# Nanobody mutations against a Bartonella DUF2293 protein

The target is a DUF2293 domain-containing protein from an unclassified Bartonella.

Target sequence: MTTKRNETHSKILTKLFPAIPFIDAEAIKEAVTAKHLRKFPPSIAIWLAAIAYIRHSYTDYDQLRDDGYDRDSALHFVRDSINETLTIWRSSRYLEDDEEQQLI

Starting nanobody, numbered sequentially: QVKLQESGGGLVQPGESLTLSCAVSVRVSRFLAIGWYRQAPGKQREMVASIIAYGILYYLDSVKGRFTVSRDNTKNTVKLQMNSLKPEDTAIYYCNAYRVRDGDSYDYWGQGTQVTVSS

Computed backbone of the complex, before any changes:
């Protein structure tokens, strides 16, 4: 049932993605309740759920995987598409280039 | 199977630095998250710094700007650079790797390494 964590997820989602369409927001709120995400702080759980949702809904990721690309390669190829959706949602956060983040 | 081995702990003075290292028996890219937790006596274990999928880095607020988590690209190691150490950082530090596969989640832990910061 709804908990303090679920209400926190909803607040973070709205703050992170001010222009997210209602149907996309509802899908992410459902996805973030997955047990494997409970290990993470709420802001990270929301981010992981959102990126996975965008990846499958707004990019060619699934087609690339079907074509034989491994997960890391497929994610590399769709990073710009994910960031395009994040821009449309007016996200304050984006995926960064792996080559520029070797040692943070 | 998956084995994690920490090293680099010790006794240091406030303001000094330490580097912790975690050797991982498999490729680090197999994990949704890999990084460092700590547990001080009488307290709950807490996430200190992690490398998470999509290039996400997490840092506990109290260590931001002082600690850096990184991955060595030539081998299966994860490091924690700890600068400007404070007595509050005294704890056992554990390497942790987290994998999700077919709906099941798996946590792997090292045995821990003691970090003690005292004047």

All structures and binding effects here are model predictions, so experiments could show something different.

## CDR2 and the target's helices

We begin with I56T, which is predicted to bind far worse. The nanobody's Ile56, in CDR2, rests against target Trp47 and Leu48. Threonine is smaller and more polar, and the mutant finds no reliable pose, though the contacts cannot tell us why.

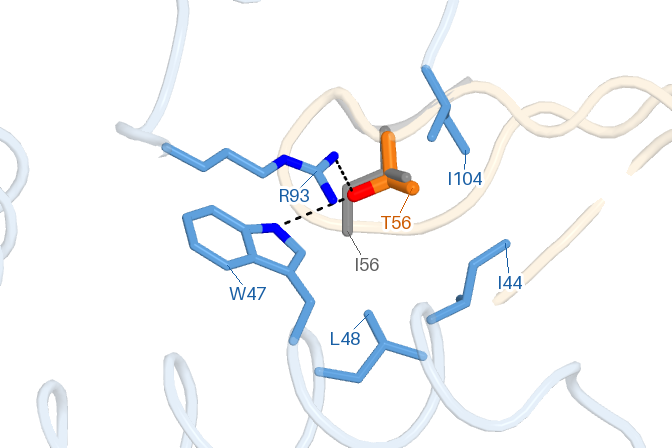
I56T near target Ile44, Trp47, Leu48 and Arg93, with the old side chain gray, the new one orange and target residues blue. In every panel, a dashed line is a polar contact in that particular model; a bond that most other predictions lack is treated as absent in the text.

For G55L/I56V, predicted binding is also much weaker. The nanobody's Gly55 only grazes target Gln101. Leucine adds bulk there while valine trims its neighbor, and either change could be what leaves the complex unsettled.

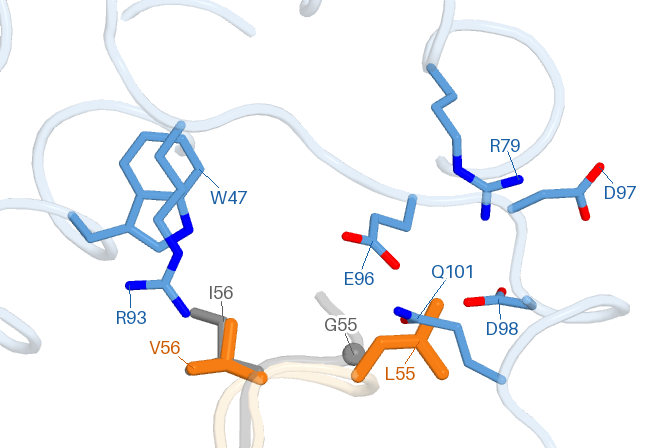
G55L/I56V overlaid on the earlier pose, near target Trp47, Arg79, Arg93 and Gln101.

I56T/R99E is predicted to bind better and becomes the working design. Thr56 trades isoleucine's contacts for packing on target Ile44 and a hydrogen bond to target Arg93. Since I56T alone fared badly, the CDR3 mutation makes the difference, yet neither Arg99 nor Glu99 steadily touches the target. The charge reversal may act indirectly, but the contacts don't explain it.

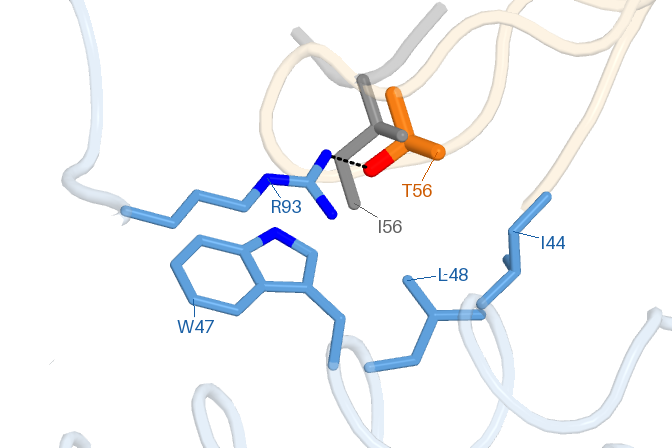
I56T near target Ile44, Trp47, Leu48 and Arg93.

With I52R, predicted binding drops sharply. The nanobody's Ile52 sits against target Phe40, Ile44 and Leu48, all hydrophobic. A long, charged arginine is probably hard to bury there, and no convincing pose emerges.

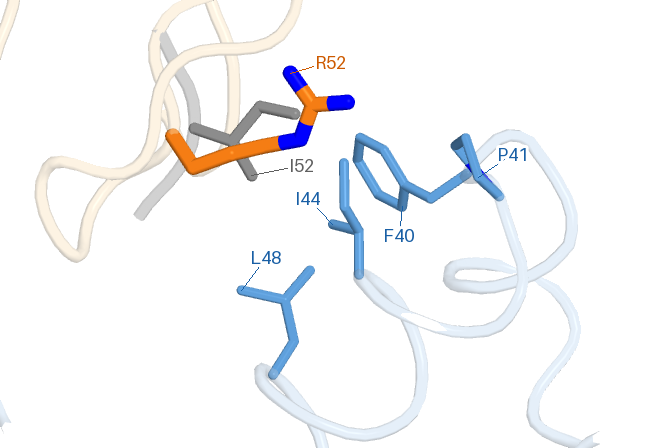
I52R overlaid on the earlier pose, near target Phe40, Pro41, Ile44 and Leu48.

Y58F/V100A/S105E is predicted to bind worse. In CDR2, Phe58 keeps tyrosine's packing on target Pro41 and Ile44. In CDR3, Ala100 still meets target His36, while Glu105 reaches target Lys35 and His36 and hydrogen-bonds to the latter's backbone. However, the nanobody's framework Tyr37 loses its hydrogen bond to target Lys39. We cannot single out one mutation as the cause.

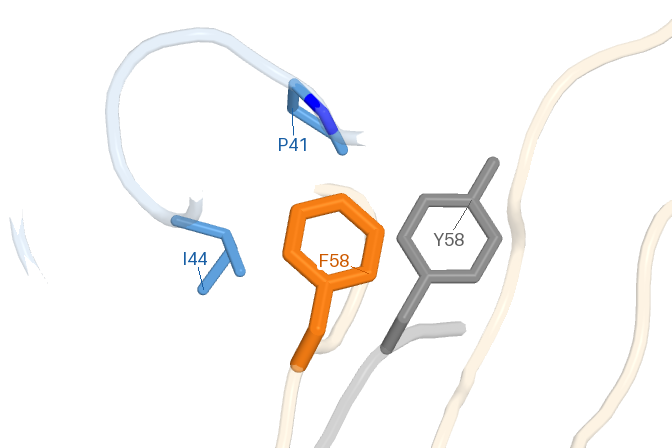
Y58F beside target Pro41 and Ile44.

G55W also weakens predicted binding. Tryptophan reaches target Leu75, Arg79, Ile82 and Leu95, which glycine does not. But the nanobody's Ile52 comes off target Ile44, and its Tyr54 comes off target Leu48 and Ile51. The large ring seems to gain its contacts at the expense of more useful ones.

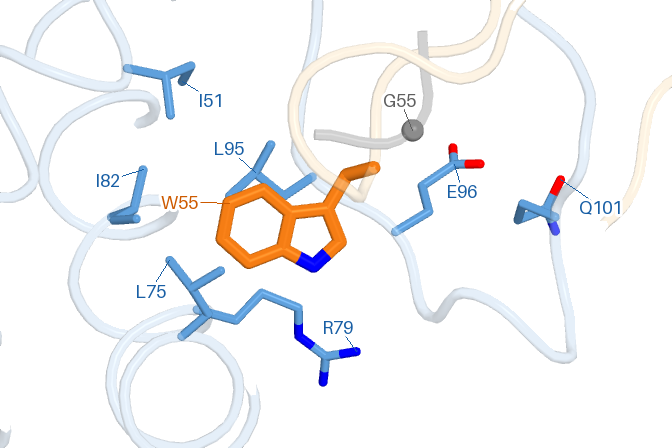
G55W near target Leu75, Arg79, Ile82 and Leu95.

Y58I is predicted to bind much worse. Isoleucine fails to hold target Pro41 and Ile44, and the nanobody's Tyr37 again loses its bond to target Lys39. Phenylalanine kept that packing, which suggests that it takes a ring, as aromatics often stack well on proline.

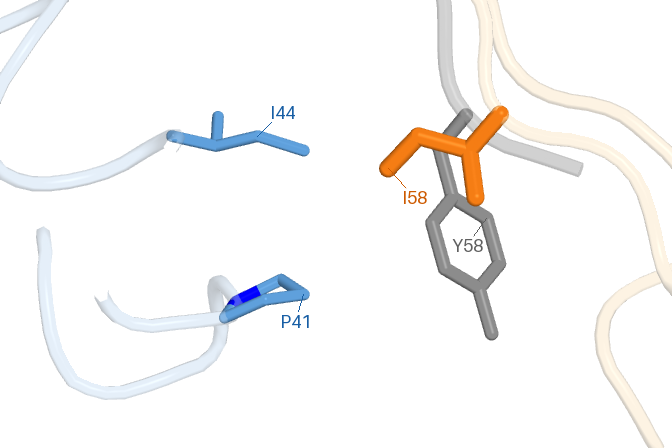
Y58I beside target Pro41 and Ile44.

Predicted binding is far weaker for S29H/Y54W, which has no dependable pose. The nanobody's Ser29, in CDR1, merely brushes target Arg71. Its Tyr54 nestles among target Leu48, Ile51 and Leu75 and hydrogen-bonds to target Arg55. Tryptophan is wider and lacks the hydroxyl, making it the likelier cause, though it is not tested alone.

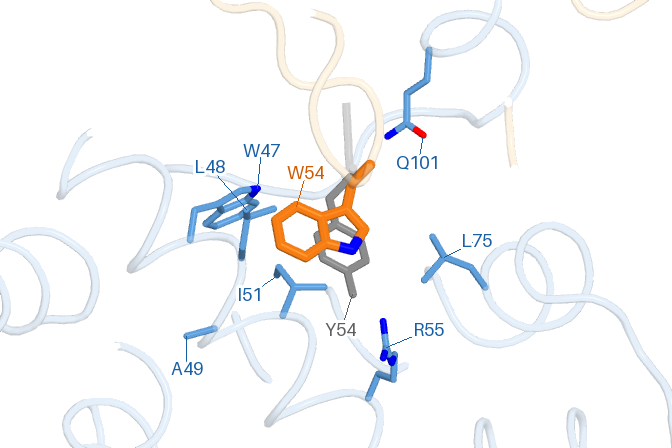
Y54W overlaid on the earlier pose, near target Leu48, Ile51, Arg55 and Leu75.

L57R leaves predicted binding about the same and is not kept. In the working design, Leu57 has no lasting contact, and arginine only skims target Gln101 and Gln102. This position probably has room to leave a charge in solvent.

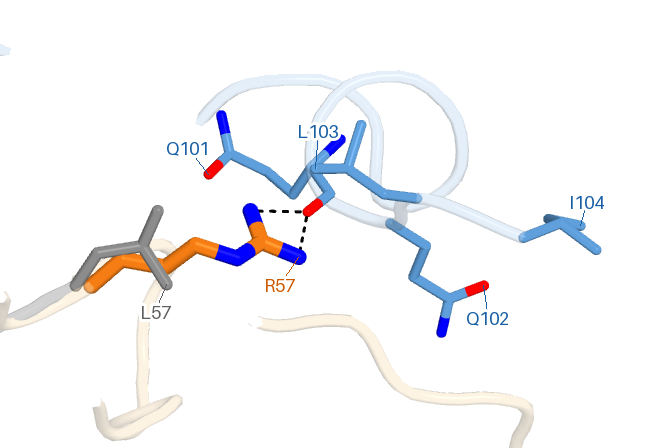
L57R near target Gln101, Gln102 and Ile104.

## The CDR loops and the target's His36 to Phe40 stretch

Y54R/Y58A/Y98Q is predicted to bind far worse. Along with both CDR2 tyrosines, it removes CDR3's Tyr98, which lies against target Lys39 and Phe40 and hydrogen-bonds to the backbone of target His36. Losing so much aromatic surface plausibly explains why no pose holds, but we cannot apportion the loss.

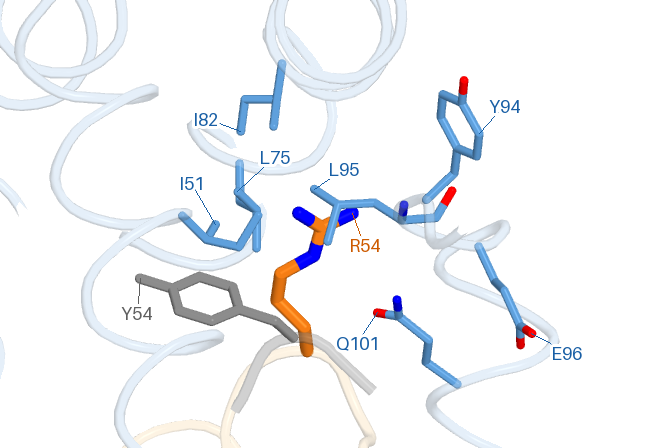
Y54R overlaid on the earlier pose, near target Ile51, Leu75 and Leu95.

Y98L strengthens predicted binding and gives us a new working design. Leucine gives up the hydrogen bond and the contact with target Lys39, packing instead on target His36 and Phe40. Around it, the nanobody's Leu32 moves from target Phe40 to Leu48, its framework Met47 meets Phe40, and its Tyr54 gains a backbone hydrogen bond with target Trp47. A smaller hydrophobic side chain may let the interface settle differently.

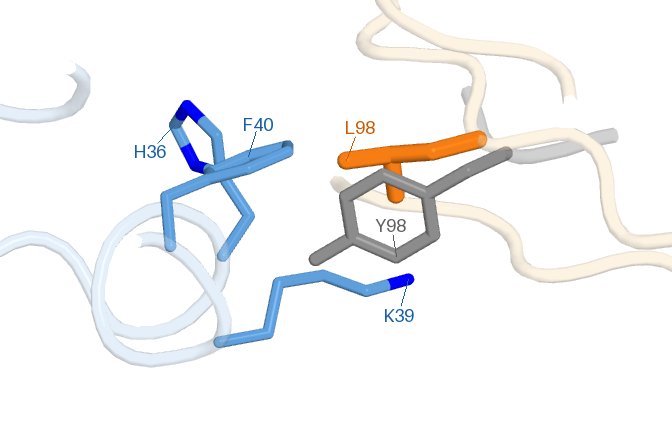
Y98L beside target His36, Lys39 and Phe40.

For Y54W/G55A, predicted binding is much weaker, and the pose shifts. Trp54 keeps target Leu75 and Leu95 but loses Trp47, Leu48, Ile51 and the bond to Arg55. Ala55 loses glycine's backbone hydrogen bond with target Arg93 and only grazes target Glu99 and Gln102. This part of CDR2 seems to have little room for extra bulk, though either mutation could be responsible.

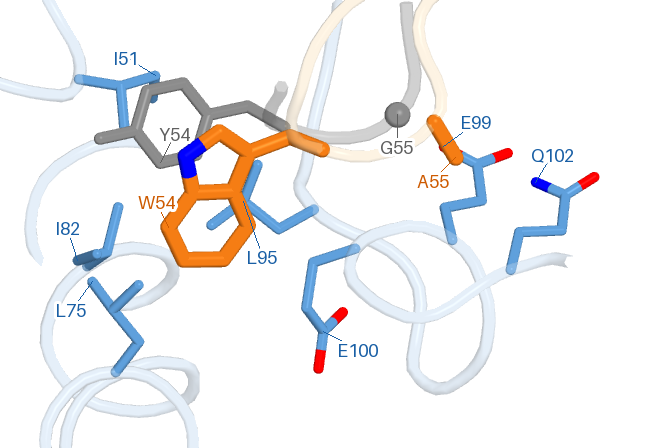
Y54W/G55A near target Ile51, Leu75, Leu95, Glu99 and Gln102.

L32Y/L98Y/S105T is predicted to bind better and is carried forward. In CDR1, Tyr32 keeps leucine's contact with target Leu48 and extends across target His36, Leu37 and Phe40. The restored Tyr98 regains target Lys39 and the bond to His36's backbone, while Thr105 touches His36 as serine did. The nanobody's Tyr54 adds packing on target Arg55 but leaves Trp47, and its Ile52 leaves target Ile44. Tyr32's broad coverage is a tempting explanation, but no mutant isolates it.

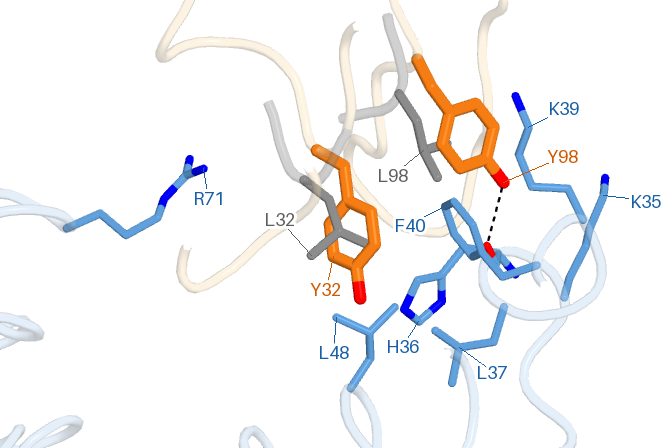
L32Y/L98Y near target His36, Leu37, Lys39, Phe40 and Leu48.

I52M/L57I/N96K is predicted to bind far worse and yields no trustworthy pose. The nanobody's Leu57 and Asn96 have only glancing contacts, with target Ile44 and Lys39 respectively. Flexible methionine may fit target Phe40 and Leu48 less well than Ile52 does, or the new Lys96 may repel Lys39.

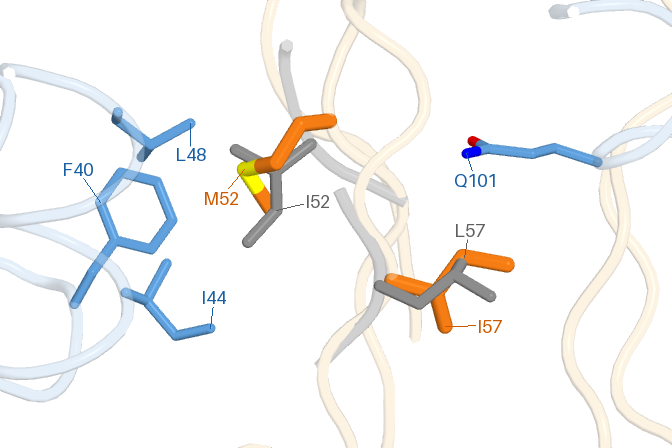
I52M/L57I overlaid on the earlier pose, near target Phe40, Ile44 and Leu48.

Predicted binding falls steeply with Y54S/V100P/T105S, again without a settled pose. Serine is probably too short to replace Tyr54 against target Leu48, Ile51, Ala52, Arg55 and Leu75. The other mutations alter residues touching target His36, and proline could also reshape CDR3, so the cause may be shared.

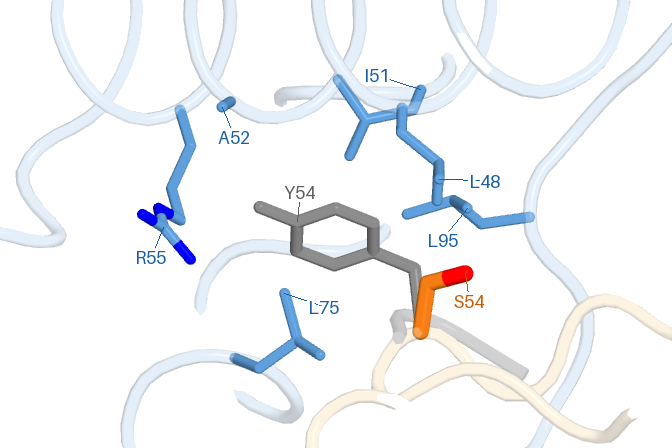
Y54S overlaid on the earlier pose, near target Leu48, Ile51, Arg55 and Leu75.

## CDR3 and the target's Lys39

D107L is predicted to bind much worse. The nanobody's Asp107 forms a salt bridge with target Lys39, whereas leucine hardly reaches it. This is a single mutation, so it argues well that the charge pairing matters.

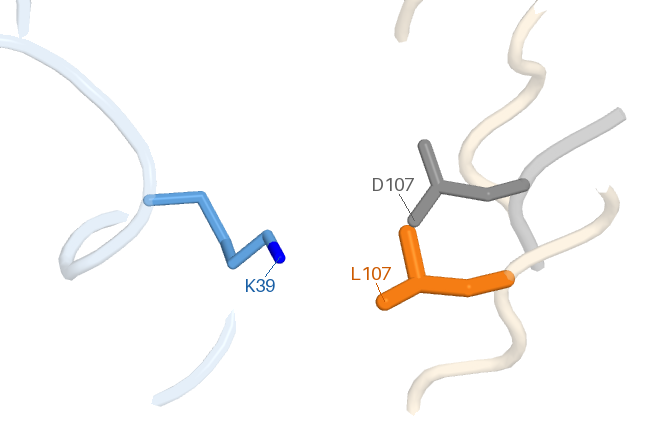
D107L beside target Lys39.

With Y98K, predicted binding is far weaker and the pose is uncertain. Lysine removes the ring lying against target His36, Lys39 and Phe40, and puts a positive charge beside Lys39. Leucine did well here in an earlier design, so the trouble is more likely the charge or lost hydrophobic packing than the missing hydroxyl.

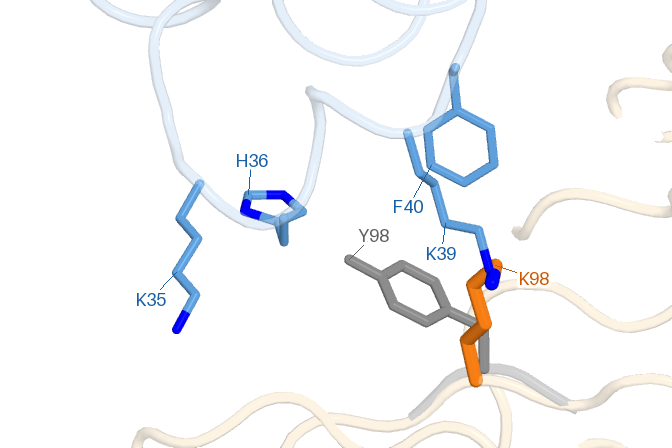
Y98K overlaid on the earlier pose, near target His36, Lys39 and Phe40.

## What this target wants

The best design carries L32Y/I56T/R99E/S105T. It is predicted to bind far better than the starting nanobody, with a confidently modelled interface.

Final nanobody: QVKLQESGGGLVQPGESLTLSCAVSVRVSRFYAIGWYRQAPGKQREMVASIIAYGTLYYLDSVKGRFTVSRDNTKNTVKLQMNSLKPEDTAIYYCNAYEVRDGDTYDYWGQGTQVTVSS

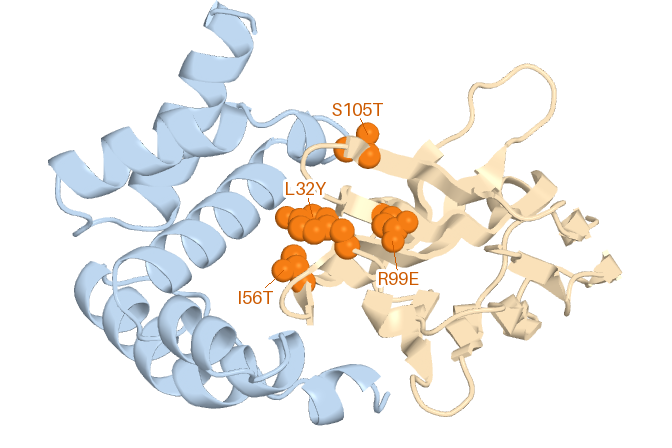
The final complex, with the target pale blue, the nanobody pale orange and side chains that differ from the start as orange spheres.

The predictions favor hydrophobic cover over target Phe40 and Leu48, supplied by the nanobody's Tyr32 and Ile52, with tyrosine or leucine at 98 depending on its neighbors. They favor an acidic residue at 107 for target Lys39, which the nanobody's Tyr37 also hydrogen-bonds.

In CDR2, they favor a ring at 58 against target Pro41, glycine at 55, and tyrosine at 54 to pack between helices and bond to target Arg55, although position 54 is never changed alone. Thr56, which ends up against target Ile44 and Trp47, is favored only in the company of Glu99.

The changes to avoid are positive charge at nanobody positions 52 and 98, bulk at 55, and loss of the salt bridge from 107. In these predictions, new contacts are a poor trade when they disturb the existing hydrophobic packing or the hold on target Lys39.